An exposed stretch of β-strand sets a binder a mixed chemical problem: its backbone needs hydrogen-bond partners, while its side chains can alternate between greasy and charged. The site on UPF0235 protein ENS53_04965, from Bryobacterales, was of this kind, with valine, aspartate, leucine and lysine in succession and arginines nearby. All the structures and binding effects described here were computed, and none was measured.

Target sequence: MFDTVDLKIKVIPKSSRNEIAGRLPDGTLRVKVAAPPEKGKANAELRSFLARRLGVAKSAVTIVAGEASHHKVVRVEGGESGWLERLRPDGPET

Starting nanobody: QVQLVESGGGLVQAGGSLKVSCAASGRGSSFMAMAWFRQAPGKEREFVSGITYEGSPEYADSVKGRFTISRDNTKNTVSLQMDSLKPEDTAVYYCAATRLLLNLLGNEKDYRYWGQGTQVTVSS

In silico complex, binder last:
Amino acid sequence: MFDTVDLKIKVIPKSSRNEIAGRLPDGTLRVKVAAPPEKGKANAELRSFLARRLGVAKSAVTIVAGEASHHKVVRVEGGESGWLERLRPDGPET
Amino acid sequence: QVQLVESGGGLVQAGGSLKVSCAASGRGSSFMAMAWFRQAPGKEREFVSGITYEGSPEYADSVKGRFTISRDNTKNTVSLQMDSLKPEDTAVYYCAATRLLLNLLGNEKDYRYWGQGTQVTVSS
């Protein structure tokens, strides 16, 4: 159990589904979001997706850097045992 | 505000052992990774060893089999047991920490929090 984790995320908007598509060598998660890129829509969908995936409240998921960029840092506060395993990619990493 | 404080450095003869420790204090001092870097005179700082919150260790090739990293998440402490020390291990040892979830622990640019360093001197 720990207080917070920061996730480096490369957001891929306009996808058919929300998914964790892979992990870059530096640890960055490639995350596809089912939302357009404009004006916070992708950000809102990203926060909702991660909250549901990790079993935390949406308020526990904060974009702390890169709000206007595809390259973001997202802070997650709290967490249940095993929630880090829920960040594994949703299939073959490409 | 987060503070990292190293301890346990000193002078030891070649072939000897030394343990360095680093305690993290302050709000949000539970880190996803903690690591040791070192800098010898006239050299660039280099990765020594790191360990994830889950306890998965990583070692630089030059220290594998001689150094053992461990962490105590209840005390927010990381330790490096250094055995079979060589004169080339002489350096200032720095504790570093990050909240980033990393695949590879050896890139110093991923670490946001740094201690002031502790001197380790290995005499021949």

The nanobody initially relied on CDR3. Its Arg99 and Leu101 made backbone hydrogen bonds with target Asp6, and its Asp110 formed a salt bridge with target Lys8. Each variant was built on and compared with the best design so far, called the parent.

The first variant changed Arg99 to His and Asn103 to Pro, both in CDR3, and gave a predicted gain. His99 kept the backbone pairing with target Asp6 and lay against Thr4, hydrogen bonding to its backbone. Pro103 gave up the asparagine's hydrogen bonds to target Arg23 and Leu24. The pose shifted, bringing binder Leu101 onto target Val5 and binder Leu102 onto target Arg23, so better packing may have outweighed the lost bonds. This became the parent.

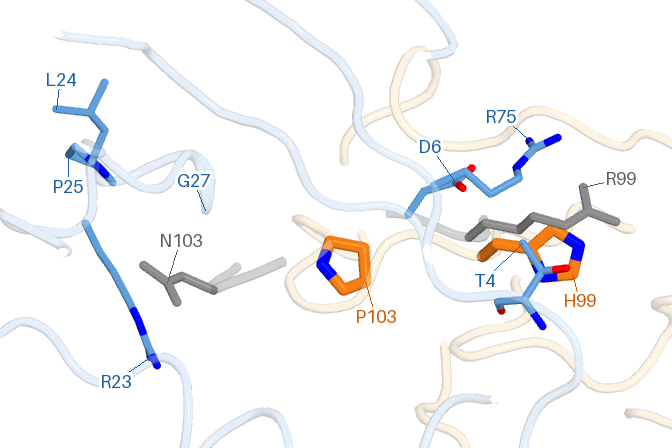
Arg99 to His and Asn103 to Pro near target Thr4, Asp6 and Arg23, with old side chains gray, new ones orange and target residues blue. In every panel, a dashed line is a polar contact in that particular model; a bond that most other predictions lack is treated as absent in the text.

Changing Leu102 to Met and Asp110 to Tyr in CDR3 brought a large predicted loss. The leucine had rested against target Arg23, Gly27 and Leu84, and the aspartate had paired with Lys8. No reliable pose emerged, so removal of the salt bridge was only a plausible cause.

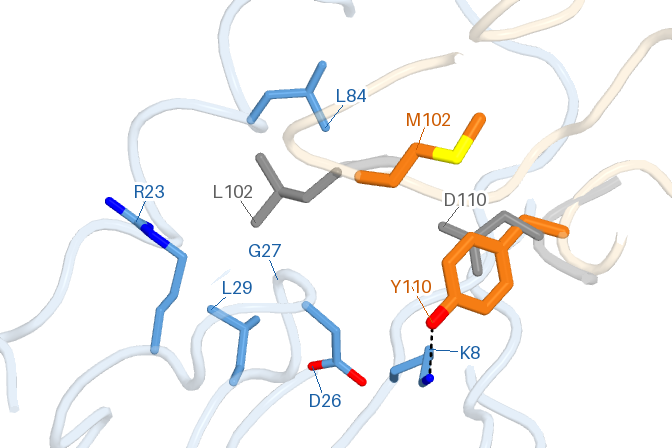
Leu102 to Met and Asp110 to Tyr, with target Lys8, Arg23, Gly27 and Leu84.

Tyr53 to Arg in CDR2, together with Leu102 to Trp, produced a predicted gain. Either residue at 53 touched target Phe2. Trp102 retained target Arg23 and Gly27 and exchanged Leu84 for Leu29 and Leu87, suggesting that the broad indole covered this largely nonpolar patch better. Binder Tyr113 also picked up a hydrogen bond to target Arg75. Both mutations were carried forward.

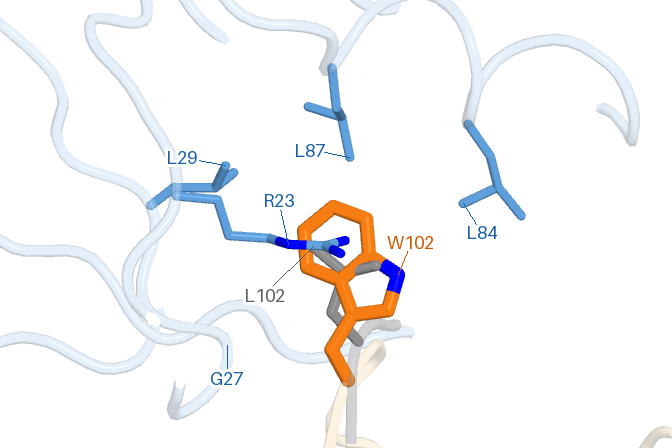
Leu102 to Trp among target Arg23, Gly27, Leu29, Leu84 and Leu87.

Arg53 to Trp, His99 to Arg and Trp102 to Leu came out as a predicted loss. Trp53 still met target Phe2, but Arg99 lacked the histidine's contacts with target Thr4 and Val5, and Leu102 did not reach target Leu87. The two reversions seemed the likelier culprits, and the parent stood.

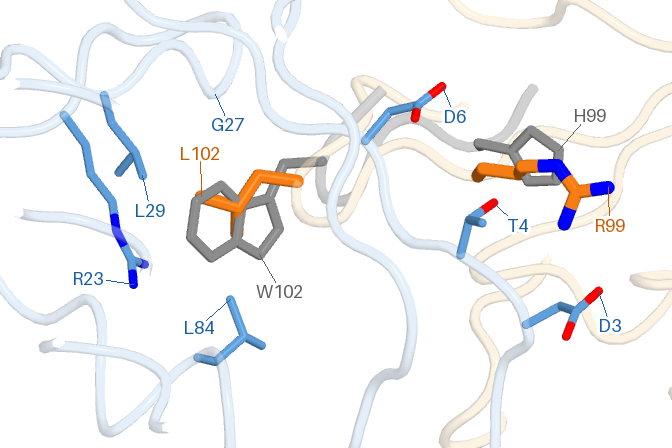
Trp102 to Leu and His99 to Arg beside target Thr4, Asp6, Arg23 and Leu29.

Three CDR3 mutations, Leu100 to Ile, Asp110 to Glu and Arg112 to Ser, yielded a predicted gain. Ile100 left target Asp6 but stayed on Lys8, while the longer Glu110 kept the salt bridge and also packed against that lysine. Ser112 made no lasting contact, but it removed a positive charge near target Arg75, probably easing repulsion. All three entered the parent, their separate contributions unknown.

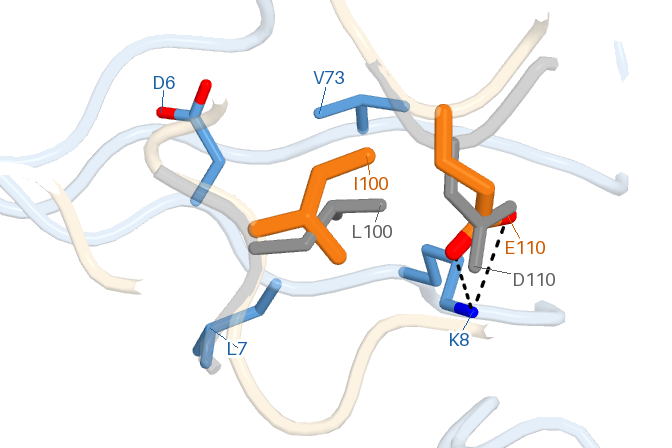
Leu100 to Ile and Asp110 to Glu around target Asp6 and Lys8.

With Ser30 to Ala in CDR1, plus Leu101 to Ile and Leu104 to Asp in CDR3, the result was a predicted loss. Ser30 had only grazed target Asp3. Ile101 held target Val5 and Leu84 but lost Leu7. Asp104 abandoned the leucine's contact with target Asp26, perhaps because the two carboxylates repelled each other.

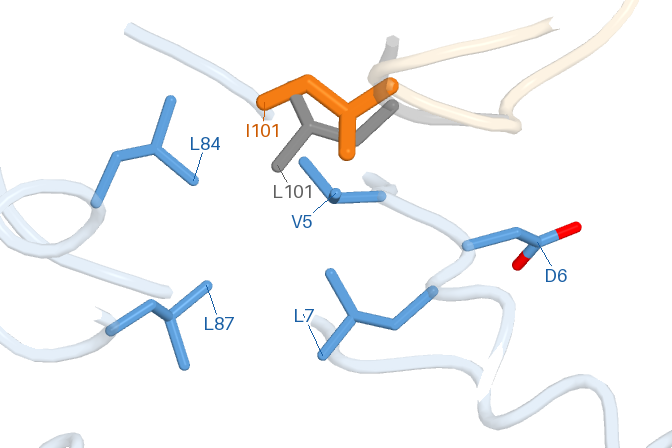
Leu101 to Ile beside target Val5, Leu7 and Leu84.

Ile100 to Lys, Leu101 to Gln and Tyr113 to Arg, all in CDR3, led to a large predicted loss. The variant could not be placed with confidence. A polar amide may have suited target Val5, Leu7 and Leu84 poorly, and in the parent's pose the new positive charges would have approached target Lys8 and Arg75.

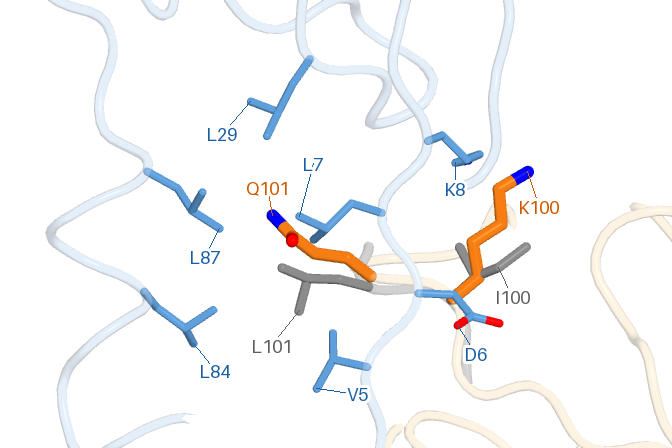
Leu101 to Gln and Ile100 to Lys, overlaid on the parent's pose near target Val5, Leu7, Lys8 and Leu84.

The variant carrying Ser30 to Leu, Ile100 to Arg and Leu101 to Val showed a large predicted loss. The contacts did not explain it: Val101 kept the leucine's partners, Arg100 added target Asp6, and binder Ser29 gained hydrogen bonds to target Thr4. A looser fit from valine, or arginine's charge beside target Lys8, might have been responsible.

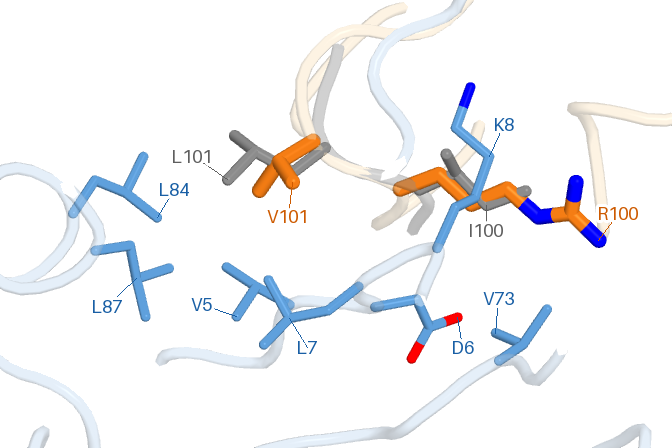
Leu101 to Val and Ile100 to Arg, with target Val5, Asp6, Leu7 and Lys8.

Combining His99 to Ile, Ile100 to Arg and Glu110 to Tyr also meant a large predicted loss, with no dependable pose. In the parent, His99 had covered target Thr4 and Asp6, and the other two had flanked Lys8. Taking away that lysine's acidic partner while adding a cation was probably unfavorable.

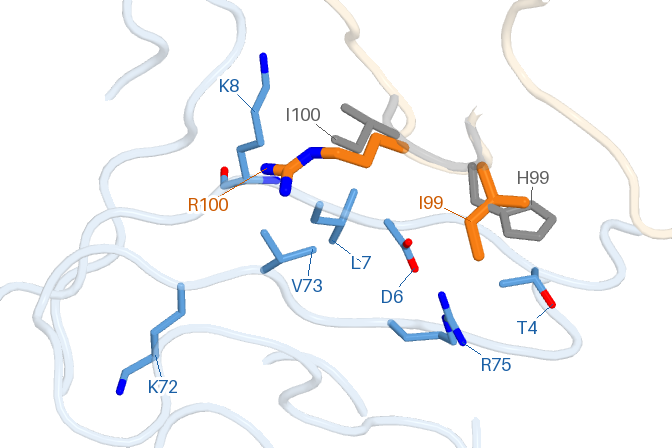
His99 to Ile and Ile100 to Arg, superimposed on the parent's pose by target Thr4, Asp6 and Lys8.

His99 to Arg, Ile100 to Leu and Trp102 to Leu restored three starting residues, at a large predicted loss. Arg99 kept its strand contacts but brought its charge near target Arg75. Leu102 traded target Leu29 and Leu87 for Leu84, and binder Glu110 stopped packing against target Lys8. Leu100's renewed contact with target Asp6 evidently did not compensate.

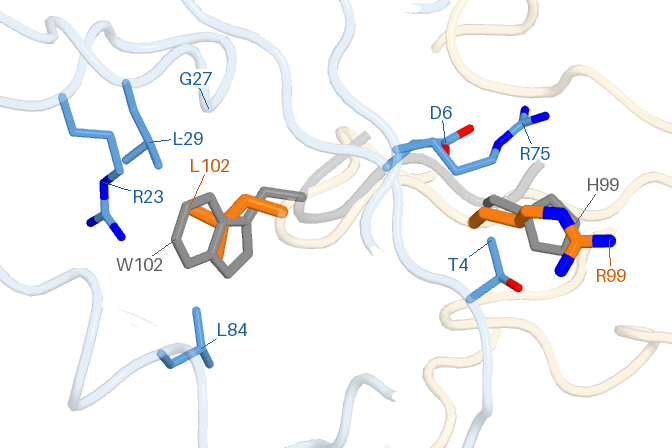
Trp102 to Leu and His99 to Arg near target Asp6, Leu29, Arg75 and Leu84.

For His99 to Arg, Ile100 to Phe and Leu101 to Tyr, the predicted loss was large. Contacts offered little explanation, since Arg99 added target Val5, Phe100 added target Asp6 and Val73, and Tyr101 kept the leucine's neighbors. Binder Glu110 did lose its packing against target Lys8, and the two rings may have crowded the strand.

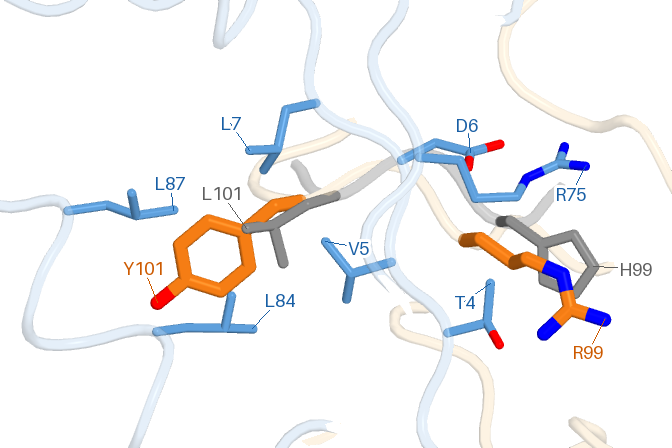
Leu101 to Tyr and His99 to Arg alongside target Thr4, Val5, Asp6 and Leu7.

Mutating Ile100 to Leu, Leu101 to Arg and Leu104 to Asp caused a large predicted loss. Arg101 lay against the same target residues as the leucine, Val5, Leu7 and Leu84, where a charge was presumably costly to bury. Leu100 added target Asp6, but Asp104 again lost hold of target Asp26.

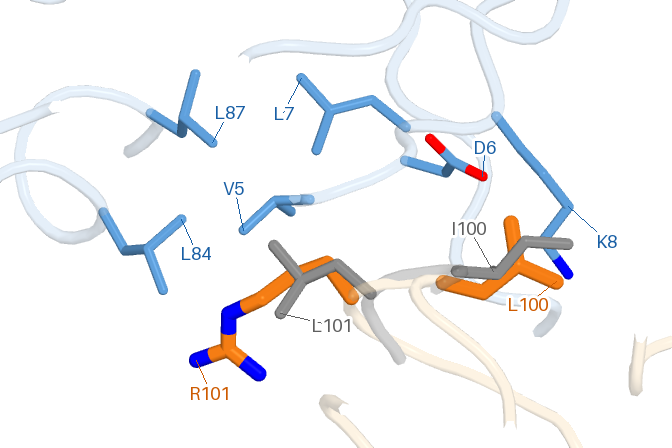
Leu101 to Arg and Ile100 to Leu, with target Val5, Leu7, Lys8 and Leu84.

Leu101 to Ser, paired with Leu104 to Met, gave a large predicted loss. Met104 preserved the contact with target Asp26. Ser101 kept the backbone pairing with target Asp6 and even added a hydrogen bond there, but no longer packed against Val5, Leu7 or Leu84. This suggested that hydrogen bonding could not replace hydrophobic contact at this position.

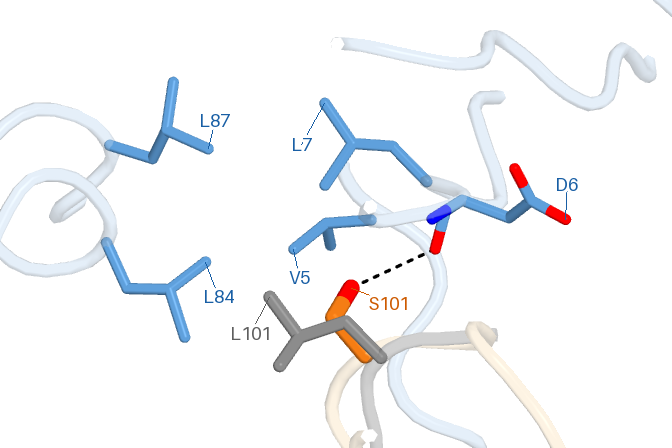
Leu101 to Ser beside target Val5, Asp6, Leu7 and Leu84.

When His99 to Arg, Leu101 to Tyr and Trp102 to Leu were combined, a large predicted loss followed. The pose moved, with Tyr101 leaving target Val5 and Leu7 to lie against Trp83 and Leu84. Leu102 had no stable partner and Arg99 sat near target Arg75, so both packing and electrostatics appeared to suffer.

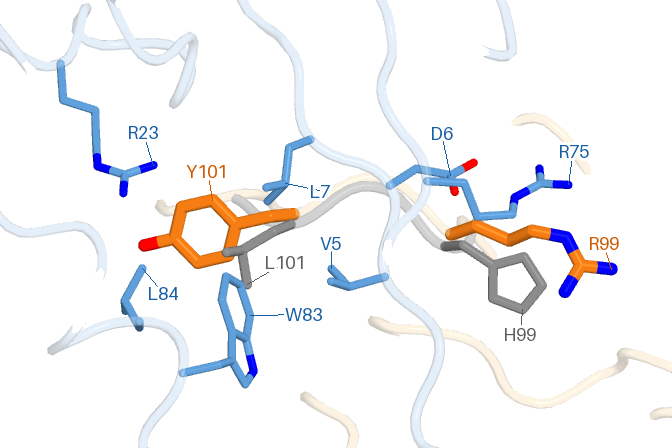
Leu101 to Tyr and His99 to Arg near target Asp6, Arg75, Trp83 and Leu84.

Leu101 to Ala with Pro103 to Lys registered a large predicted loss and left the pose uncertain. Alanine was probably too short to span target Val5, Leu7 and Leu84. Pro103 had only brushed target Lys8, but lysine there could have loosened the loop or added repulsion.

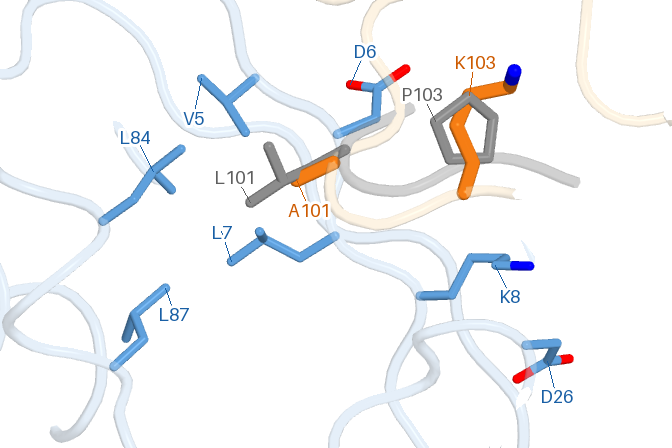
Leu101 to Ala and Pro103 to Lys, laid over the parent's pose by target Val5, Leu7, Lys8 and Asp26.

Ser30 to Ala, His99 to Ala and Pro103 to Val resulted in a large predicted loss, again without a trustworthy pose. Of the three original residues, only His99 had made substantial contacts, with target Thr4 and Asp6. Losing that packing, or the proline's restraint on the loop, could have accounted for the outcome.

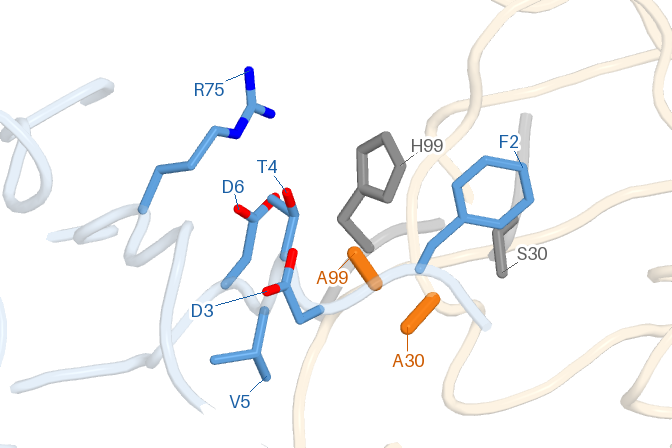
His99 to Ala and Ser30 to Ala, with target Asp3, Thr4 and Asp6.

The best design was therefore the fifth variant, a large predicted gain over the start, with a confidently modelled interface. It carried Tyr53 to Arg, Arg99 to His, Leu100 to Ile, Leu102 to Trp, Asn103 to Pro, Asp110 to Glu and Arg112 to Ser.

Final sequence: QVQLVESGGGLVQAGGSLKVSCAASGRGSSFMAMAWFRQAPGKEREFVSGITREGSPEYADSVKGRFTISRDNTKNTVSLQMDSLKPEDTAVYYCAATHILWPLLGNEKEYSYWGQGTQVTVSS

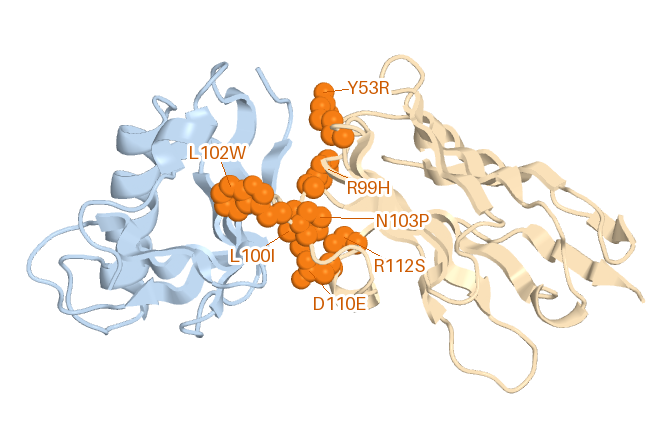
The whole final complex, with the target pale blue, the binder pale orange and side chains that differ from the start as orange spheres.

Against this target, the predictions favored a CDR3 whose backbone paired with target Asp6 through positions 99 and 101. They preferred histidine at 99 over target Thr4, leucine at 101 against target Val5, Leu7 and Leu84, and tryptophan at 102 across target Arg23, Gly27, Leu29 and Leu87. Around that core, they favored Ile100 and an acidic Glu110 beside target Lys8, proline at 103, and a nonpolar Leu104 against target Asp26. Because mutations always came in groups, each preference remained an inference. The choices to avoid appeared to be positive charge near target Lys8 or Arg75, removal of the acid at 110, an acid at 104, and above all replacement of binder Leu101, where every substitute tried, whether smaller, bulkier, differently branched or polar, accompanied a predicted loss.